Side-chain substitutions in a minibinder against ribonuclease P protein

The target was the ribonuclease P protein component from Muribaculaceae.

Target sequence: MDYKLSKDEKLTSRTAIERLFDEGKSIMAFPLRAAYRLRPCGEHPVQFLISIPKKRIRKAVGRVTLRRRTREAYRLARRELLLPALEQHGIGVDIAFVYLDSTPVPYSVISEKMNHLLTRIAQEAAEQQLPDNKEESK

Starting binder sequence: QEEEEEEESHESKAELFLEILTGLAEEAEDMPDVSPEVKEALRRVLEEGGSIKDLINILSDHGIFDLFFEVQ

A model of the two together, with the target as the first chain:
Amino acid sequence: MDYKLSKDEKLTSRTAIERLFDEGKSIMAFPLRAAYRLRPCGEHPVQFLISIPKKRIRKAVGRVTLRRRTREAYRLARRELLLPALEQHGIGVDIAFVYLDSTPVPYSVISEKMNHLLTRIAQEAAEQQLPDNKEESK
Amino acid sequence: QEEEEEEESHESKAELFLEILTGLAEEAEDMPDVSPEVKEALRRVLEEGGSIKDLINILSDHGIFDLFFEVQ
């Protein structure tokens, strides 16, 4: 079993990012906020990025630390809290996480809030029924 | 606190996305591995206050979205 993130989970597509802005929603779990867009599942059920704005966290070492903590919290939580609902319902999601506090918080806080965000996105995916997204390959 | 539903105002989403995108651009401007030419392009976009689409294009053109996934 592999918890490692692959490069296929990077949200880098210009078109996908434009659609995230145009069609996306957001959920707040301070100090994190997630902008996200549900879509039909492709080969990559989740793609994401993380932003730690300099106006929020002035010191570069703090931003590097928070980015690593946020990525780690996502990495450990996604397999249980997000992926099953996405795969069961044929739903994919693009996500942009952003850090909004002015001070770094402990990993335990980031993990708790990440769990909240992923659970809420998974719940929405489970409730949404797209006309052509329910074709599980099995 | 109420979950924000699908109909956040367009202005509210624009502010969120500007914060996300300018945050990425500002972080890239500080990185030693980013070329001076890319840093200058990022600085110009931040000064000019281009549209969200302009920011997405510049960040995409210079590989900035890829850059931060690999911070480790």

All structures and effects on binding described here were computed rather than measured, and they may be mistaken.

The first mutant, E6V/F69W, ranked level with the starting design, which remained the incumbent. In a loop near the binder's C-terminus, F69 had rested against target L5, E9, K10 and F48, and tryptophan kept the same partners. V6, in helix 1, added a contact with target M28. Neither the larger ring nor the added contact brought a net predicted benefit.

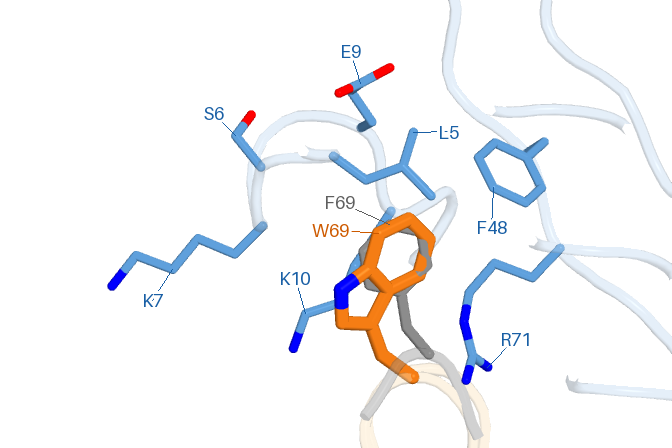
F69W beside target L5, K10 and F48, with the old side chain gray, the new one orange and target residues blue. Here and below, any dashes link polar atoms that lie close in one sampled model; the discussion ignores those that don't recur across predictions.

N57I/F69Y underperformed in silico. Isoleucine brought position 57, in helix 3, into closer contact with target R14. The tyrosine hydrogen-bonded to the backbone of target L11 and F48 but left L5 and E9, and binder D66 lost its salt bridge to target K10. The new hydrogen bonds may not have repaid those losses, although N57I could also have been responsible.

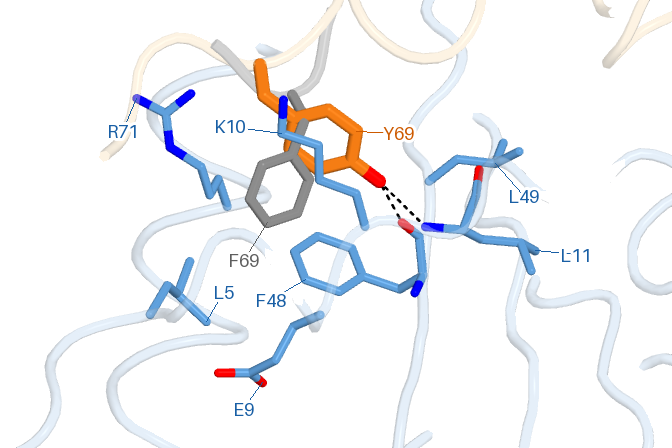
F69Y with target L5, K10, L11, F48 and L49.

A14W/E27D/I56W was strongly disfavored by the calculation, which could not place it reliably on the target. In the incumbent, binder A14 touched target F21, binder E27 formed salt bridges with target R63 and R67, and binder I56 lay against target R14, I17 and E18. Two bulky tryptophans might have crowded the interface, and aspartate has less reach than glutamate, but there were no dependable contacts with which to test either idea.

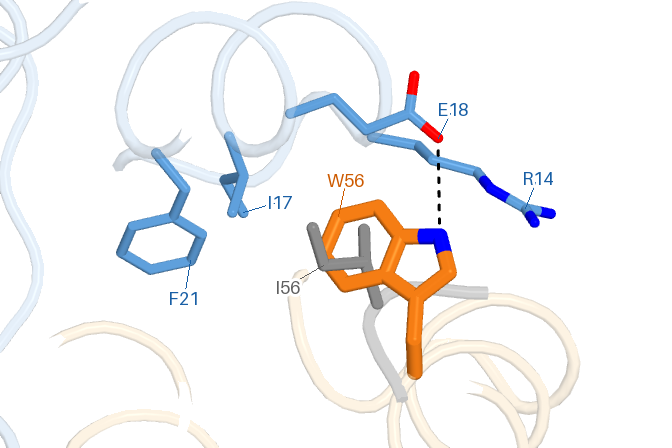
I56W near target R14, I17, E18 and F21.

G23D/F68I ranked far lower than the incumbent. G23, in helix 1, had only grazed target S51 and P53, whereas aspartate engaged both and hydrogen-bonded to the backbone of K54. Meanwhile, binder I20 lost its backbone hydrogen bond to target S51, and binder L24 lost contact with the same serine. A side chain in place of glycine may have displaced these neighbors. In helix 4, I68 also gave up the contact that phenylalanine had made with target R67.

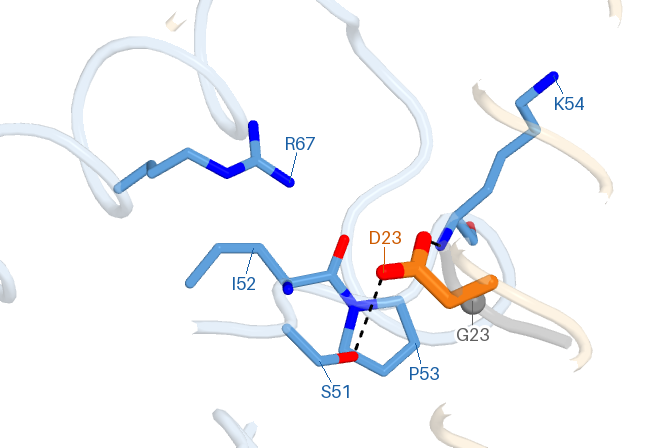
G23D beside target S51, P53 and K54.

H10P/I56F produced a large predicted loss. Phenylalanine kept the partners of I56, but proline abandoned the contact between binder H10 and target F21, and binder I20 came away from target S51. Proline has no amide hydrogen to donate within a helix, so it may have distorted helix 1, though its effect was not separated from that of F56.

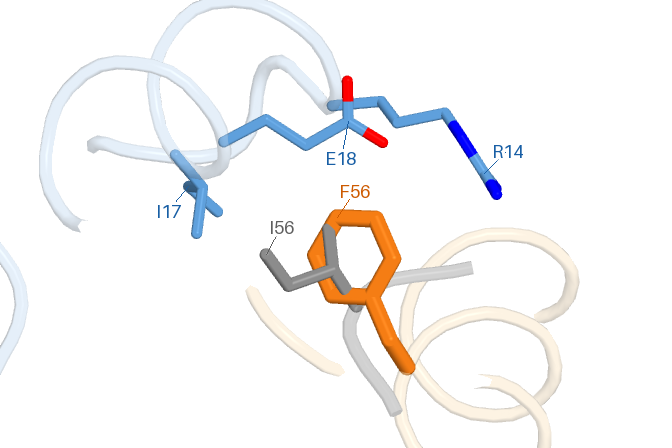
I56F against target R14, I17 and E18.

E4D/E70L was a poorer predicted binder. Position 4 had no persistent target contact with either acid. In the binder's terminal loop, E70 had lightly touched target K10, while L70 formed a backbone hydrogen bond with target R71, and the neighboring F69 lost target L5. Removing a negative charge near basic residues, or shifting the loop, could account for the decline.

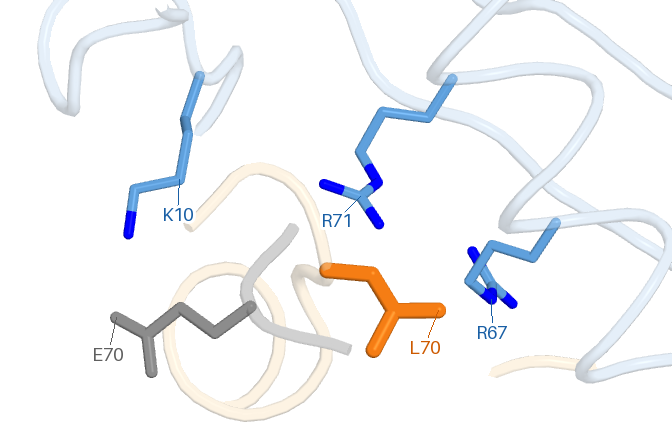
E70L with target K10, R67 and R71.

For E6Q/E8H, the ranking was essentially unchanged. Position 6 stayed clear of the target. Binder E8 had made a hydrogen bond to target S26 and a salt bridge to R33, and histidine retained only a glancing contact with R33. These polar interactions near the start of helix 1 therefore appeared dispensable, perhaps because water competes well for exposed groups.

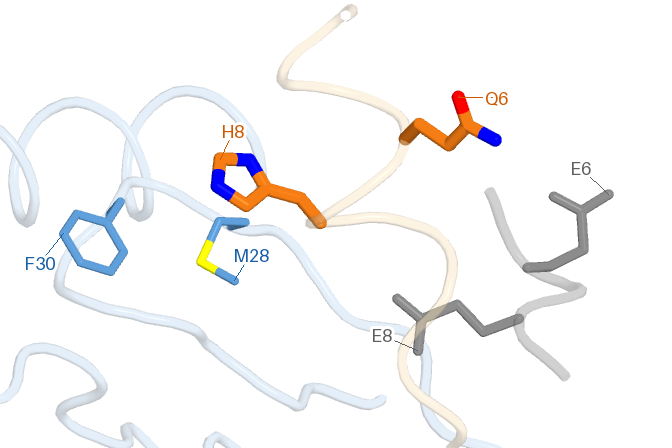
E8H and E6Q near target M28 and F30, with the old binder laid onto the new pose.

The calculation disfavored E3L/F65H. Binder F65, in helix 4, had covered target T12, I17 and L49, but histidine reached only T12. A smaller, more polar ring is a plausible mismatch for the aliphatic surface of I17 and L49. At position 3, leucine exchanged a contact with target R120 for a faint one with M28, which may also have mattered.

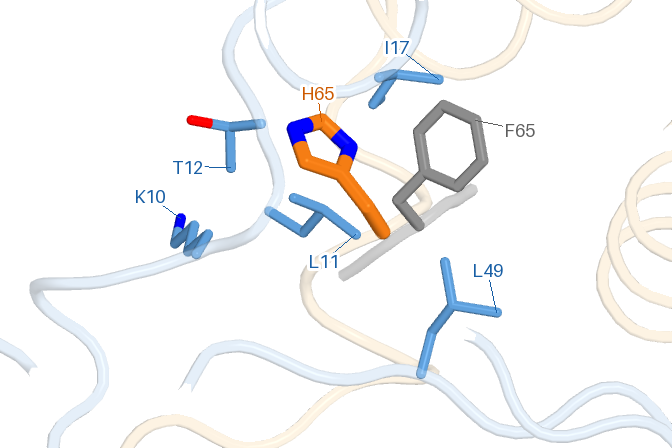
F65H with target T12, I17 and L49.

K13M/F17M outperformed the starting design in silico and became the incumbent. Both positions lay in helix 1. K13 had hydrogen-bonded to the backbone of target F21 and D22, whereas methionine settled against target G24 and K25. M17 preserved the contacts with target L20 and F21, and binder L16 gained target A35. Flexible nonpolar chains may have fitted this surface more closely, and replacing lysine removed a positive charge next to a basic target. The gain could be assigned only to the pair.

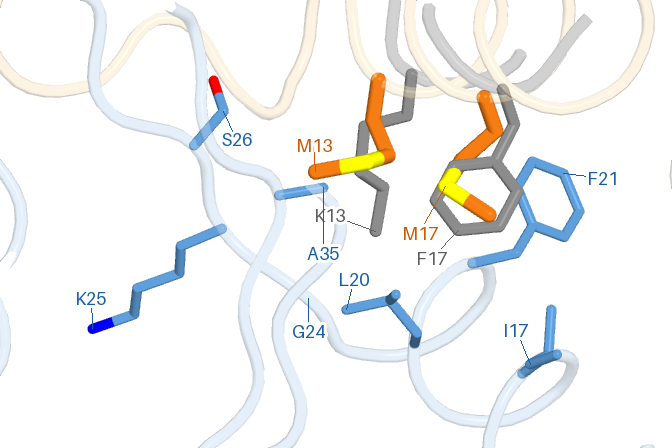
K13M and F17M with target L20, F21, G24 and K25.

Made on this new background, F65L/F68G ranked lower. Leucine, like histidine before it, kept target T12 but lost I17 and L49, suggesting that position 65 needed the reach of phenylalanine as well as nonpolar character. Glycine left little contact with target R67 and is also a poor helix former. Either substitution could have loosened helix 4, where D66 lost its salt bridge to target K10.

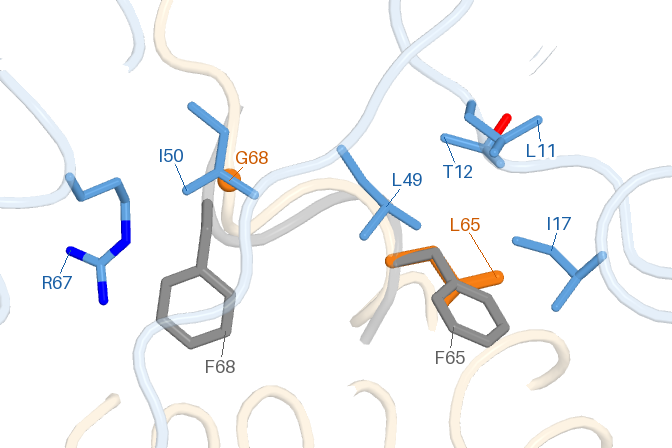
F65L and F68G with target T12, I17, L49 and R67.

E26D/D30E/I58V gave neither a predicted gain nor a loss, and was not retained. In helix 1, the shorter D26 largely withdrew from target K54, while the longer E30 packed against that lysine and kept the salt bridges to K54 and R63. Position 58 had no lasting target contact in either form. The long basic side chains of the target seemed to tolerate this exchange of acid lengths.

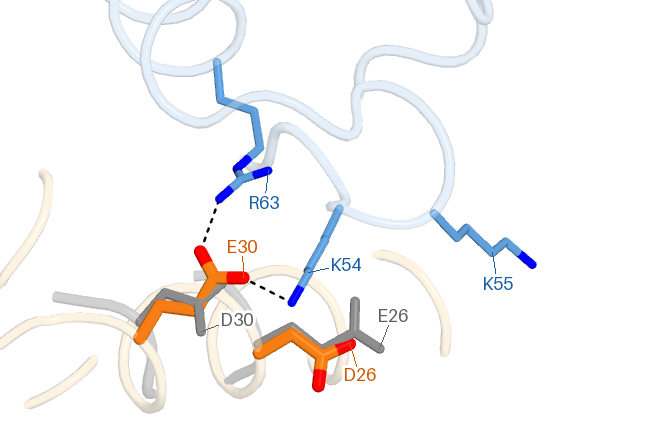
D30E and E26D beside target K54, K55 and R63.

E3D/E4G/I56F underperformed by a wide margin in silico. Positions 3 and 4 had no stable target contacts before or after, and F56 again met target R14, I17 and E18. Binder L21 gained target F21, but binder E27 lost its packing against target I52 and R63 and its hydrogen bond to the I52 backbone. The larger ring may have shifted the binder, or glycine may have frayed helix 1; the contacts did not clearly explain so large a drop.

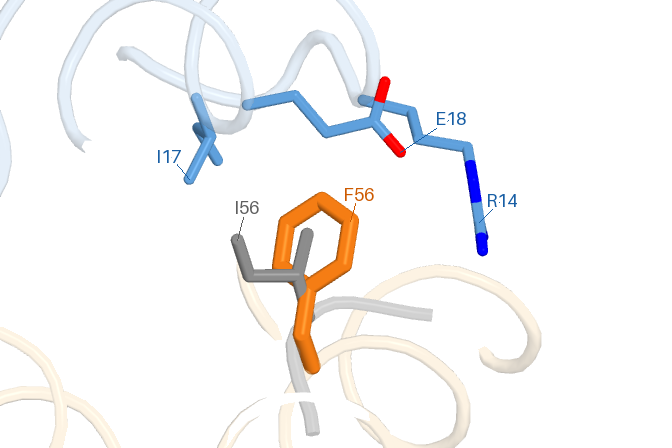
I56F with target R14, I17 and E18.

The calculation rated E3D/F69W about equal to the incumbent. D3 remained off the interface, and W69 kept target L5, E9, K10 and F48 while losing S6. Tryptophan was thus tolerated here a second time, and E3D looked an unlikely sole cause of the preceding loss.

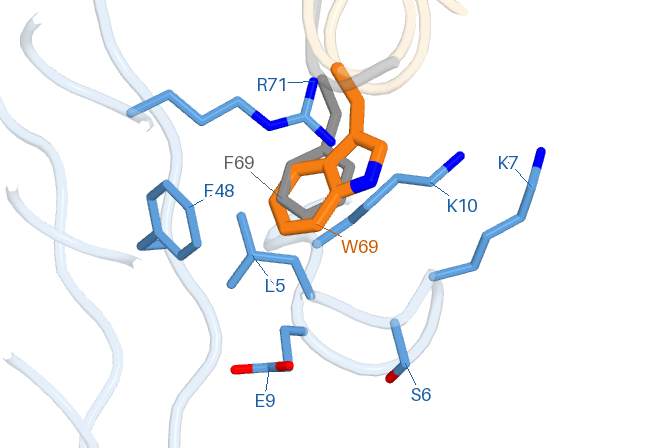
F69W with target L5, S6, E9, K10 and F48.

M13Q/E27K/D66Y was a much poorer predicted binder. E27K replaced the salt bridges to target R63 and R67 with a positive charge close to R67, a likely source of repulsion. Tyrosine at 66 exchanged the salt bridge to target K10 for a backbone hydrogen bond, and glutamine at 13 traded packing on target G24 and K25 for a hydrogen bond to the G24 backbone. Each could have contributed.

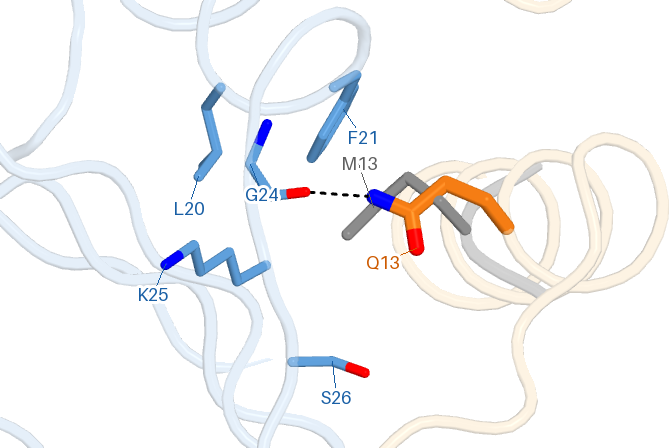
M13Q near target F21, G24 and K25.

E27L/I52G/I56F ranked higher and took over as the incumbent. L27 surrendered both arginine salt bridges and only brushed target R67, so an acid was not essential there. In helix 3, G52 vacated the contact with target F21, which binder I20 and L21 now engaged, and F56 lay against target R14, I17 and E18. Since I56F had appeared in two large losses, its value probably depended on its neighbors. Removing the side chain at binder position 52, one helical turn away, may have made room for the ring, although no mutant tested this apart from E27L.

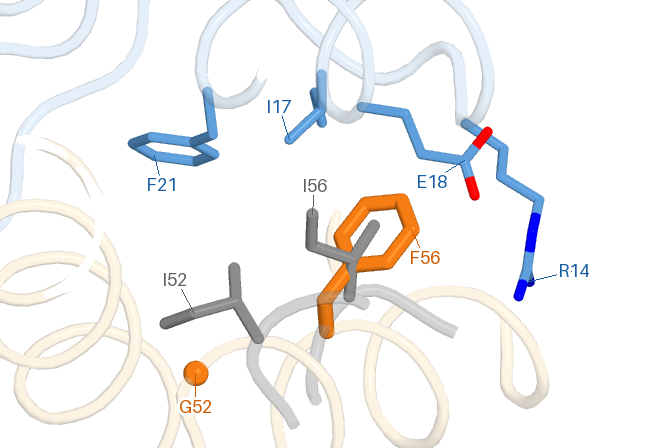
I56F and I52G with target R14, I17, E18 and F21.

H10W/E19R/F56W brought a large predicted loss, with no trustworthy model of the complex. Binder H10 had by then no persistent target contact, but E19 formed salt bridges with target K55 and R56, where arginine would be expected to be repelled. Both mutants containing W56 lacked a reliable pose, suggesting a size limit at that position, though each carried other substitutions.

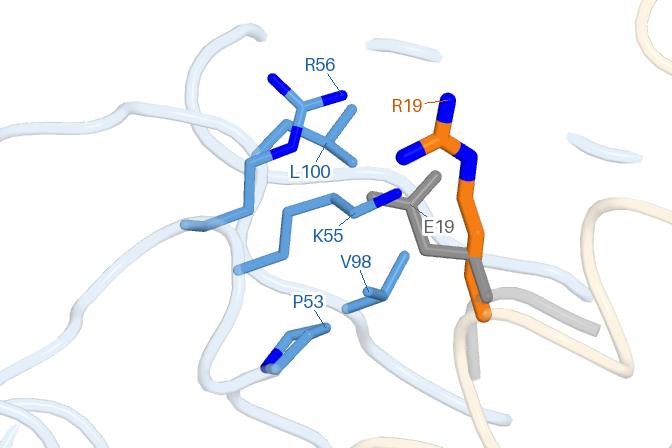
E19R near target P53, K55 and R56.

The best design overall combined K13M/F17M with E27L/I52G/I56F. It ranked higher than the starting design, and its interface was modelled with confidence.

Final binder sequence: QEEEEEEESHESMAELMLEILTGLAELAEDMPDVSPEVKEALRRVLEEGGSGKDLFNILSDHGIFDLFFEVQ

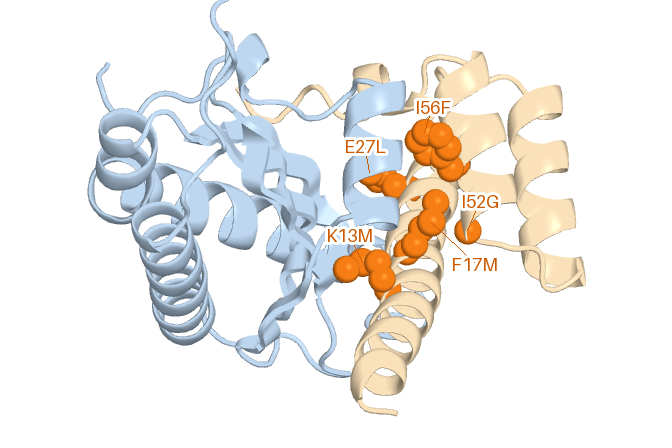
The final complex, with the target pale blue, the binder pale orange and side chains that differ from the start as orange spheres.

Against this target, the predictions favored a nonpolar center bordered by acids. Binder M13, M17, I20 and L21 gathered around target F21, while I20 and L24 lay on the strand containing S51, to which I20 also made a backbone hydrogen bond. Phenylalanine suited position 65, against target T12 and I17, and suited position 56 when accompanied by G52 and L27. Position 69 accepted phenylalanine or tryptophan. At the border, binder E19 paired with target K55 and R56, D30 with R63, and D61 with R14, while binder K53 met the acidic target E18.

The calculations disfavored mutants with positive charge at binder positions 19 or 27, tryptophan at 56, smaller residues at 65 or 68, proline at 10, or aspartate at 23. Because substitutions came in groups, these cautions apply most firmly to the combinations tried. Overall, the predictions favored well-fitted nonpolar packing and the avoidance of like charges over simply adding hydrogen bonds or keeping every salt bridge.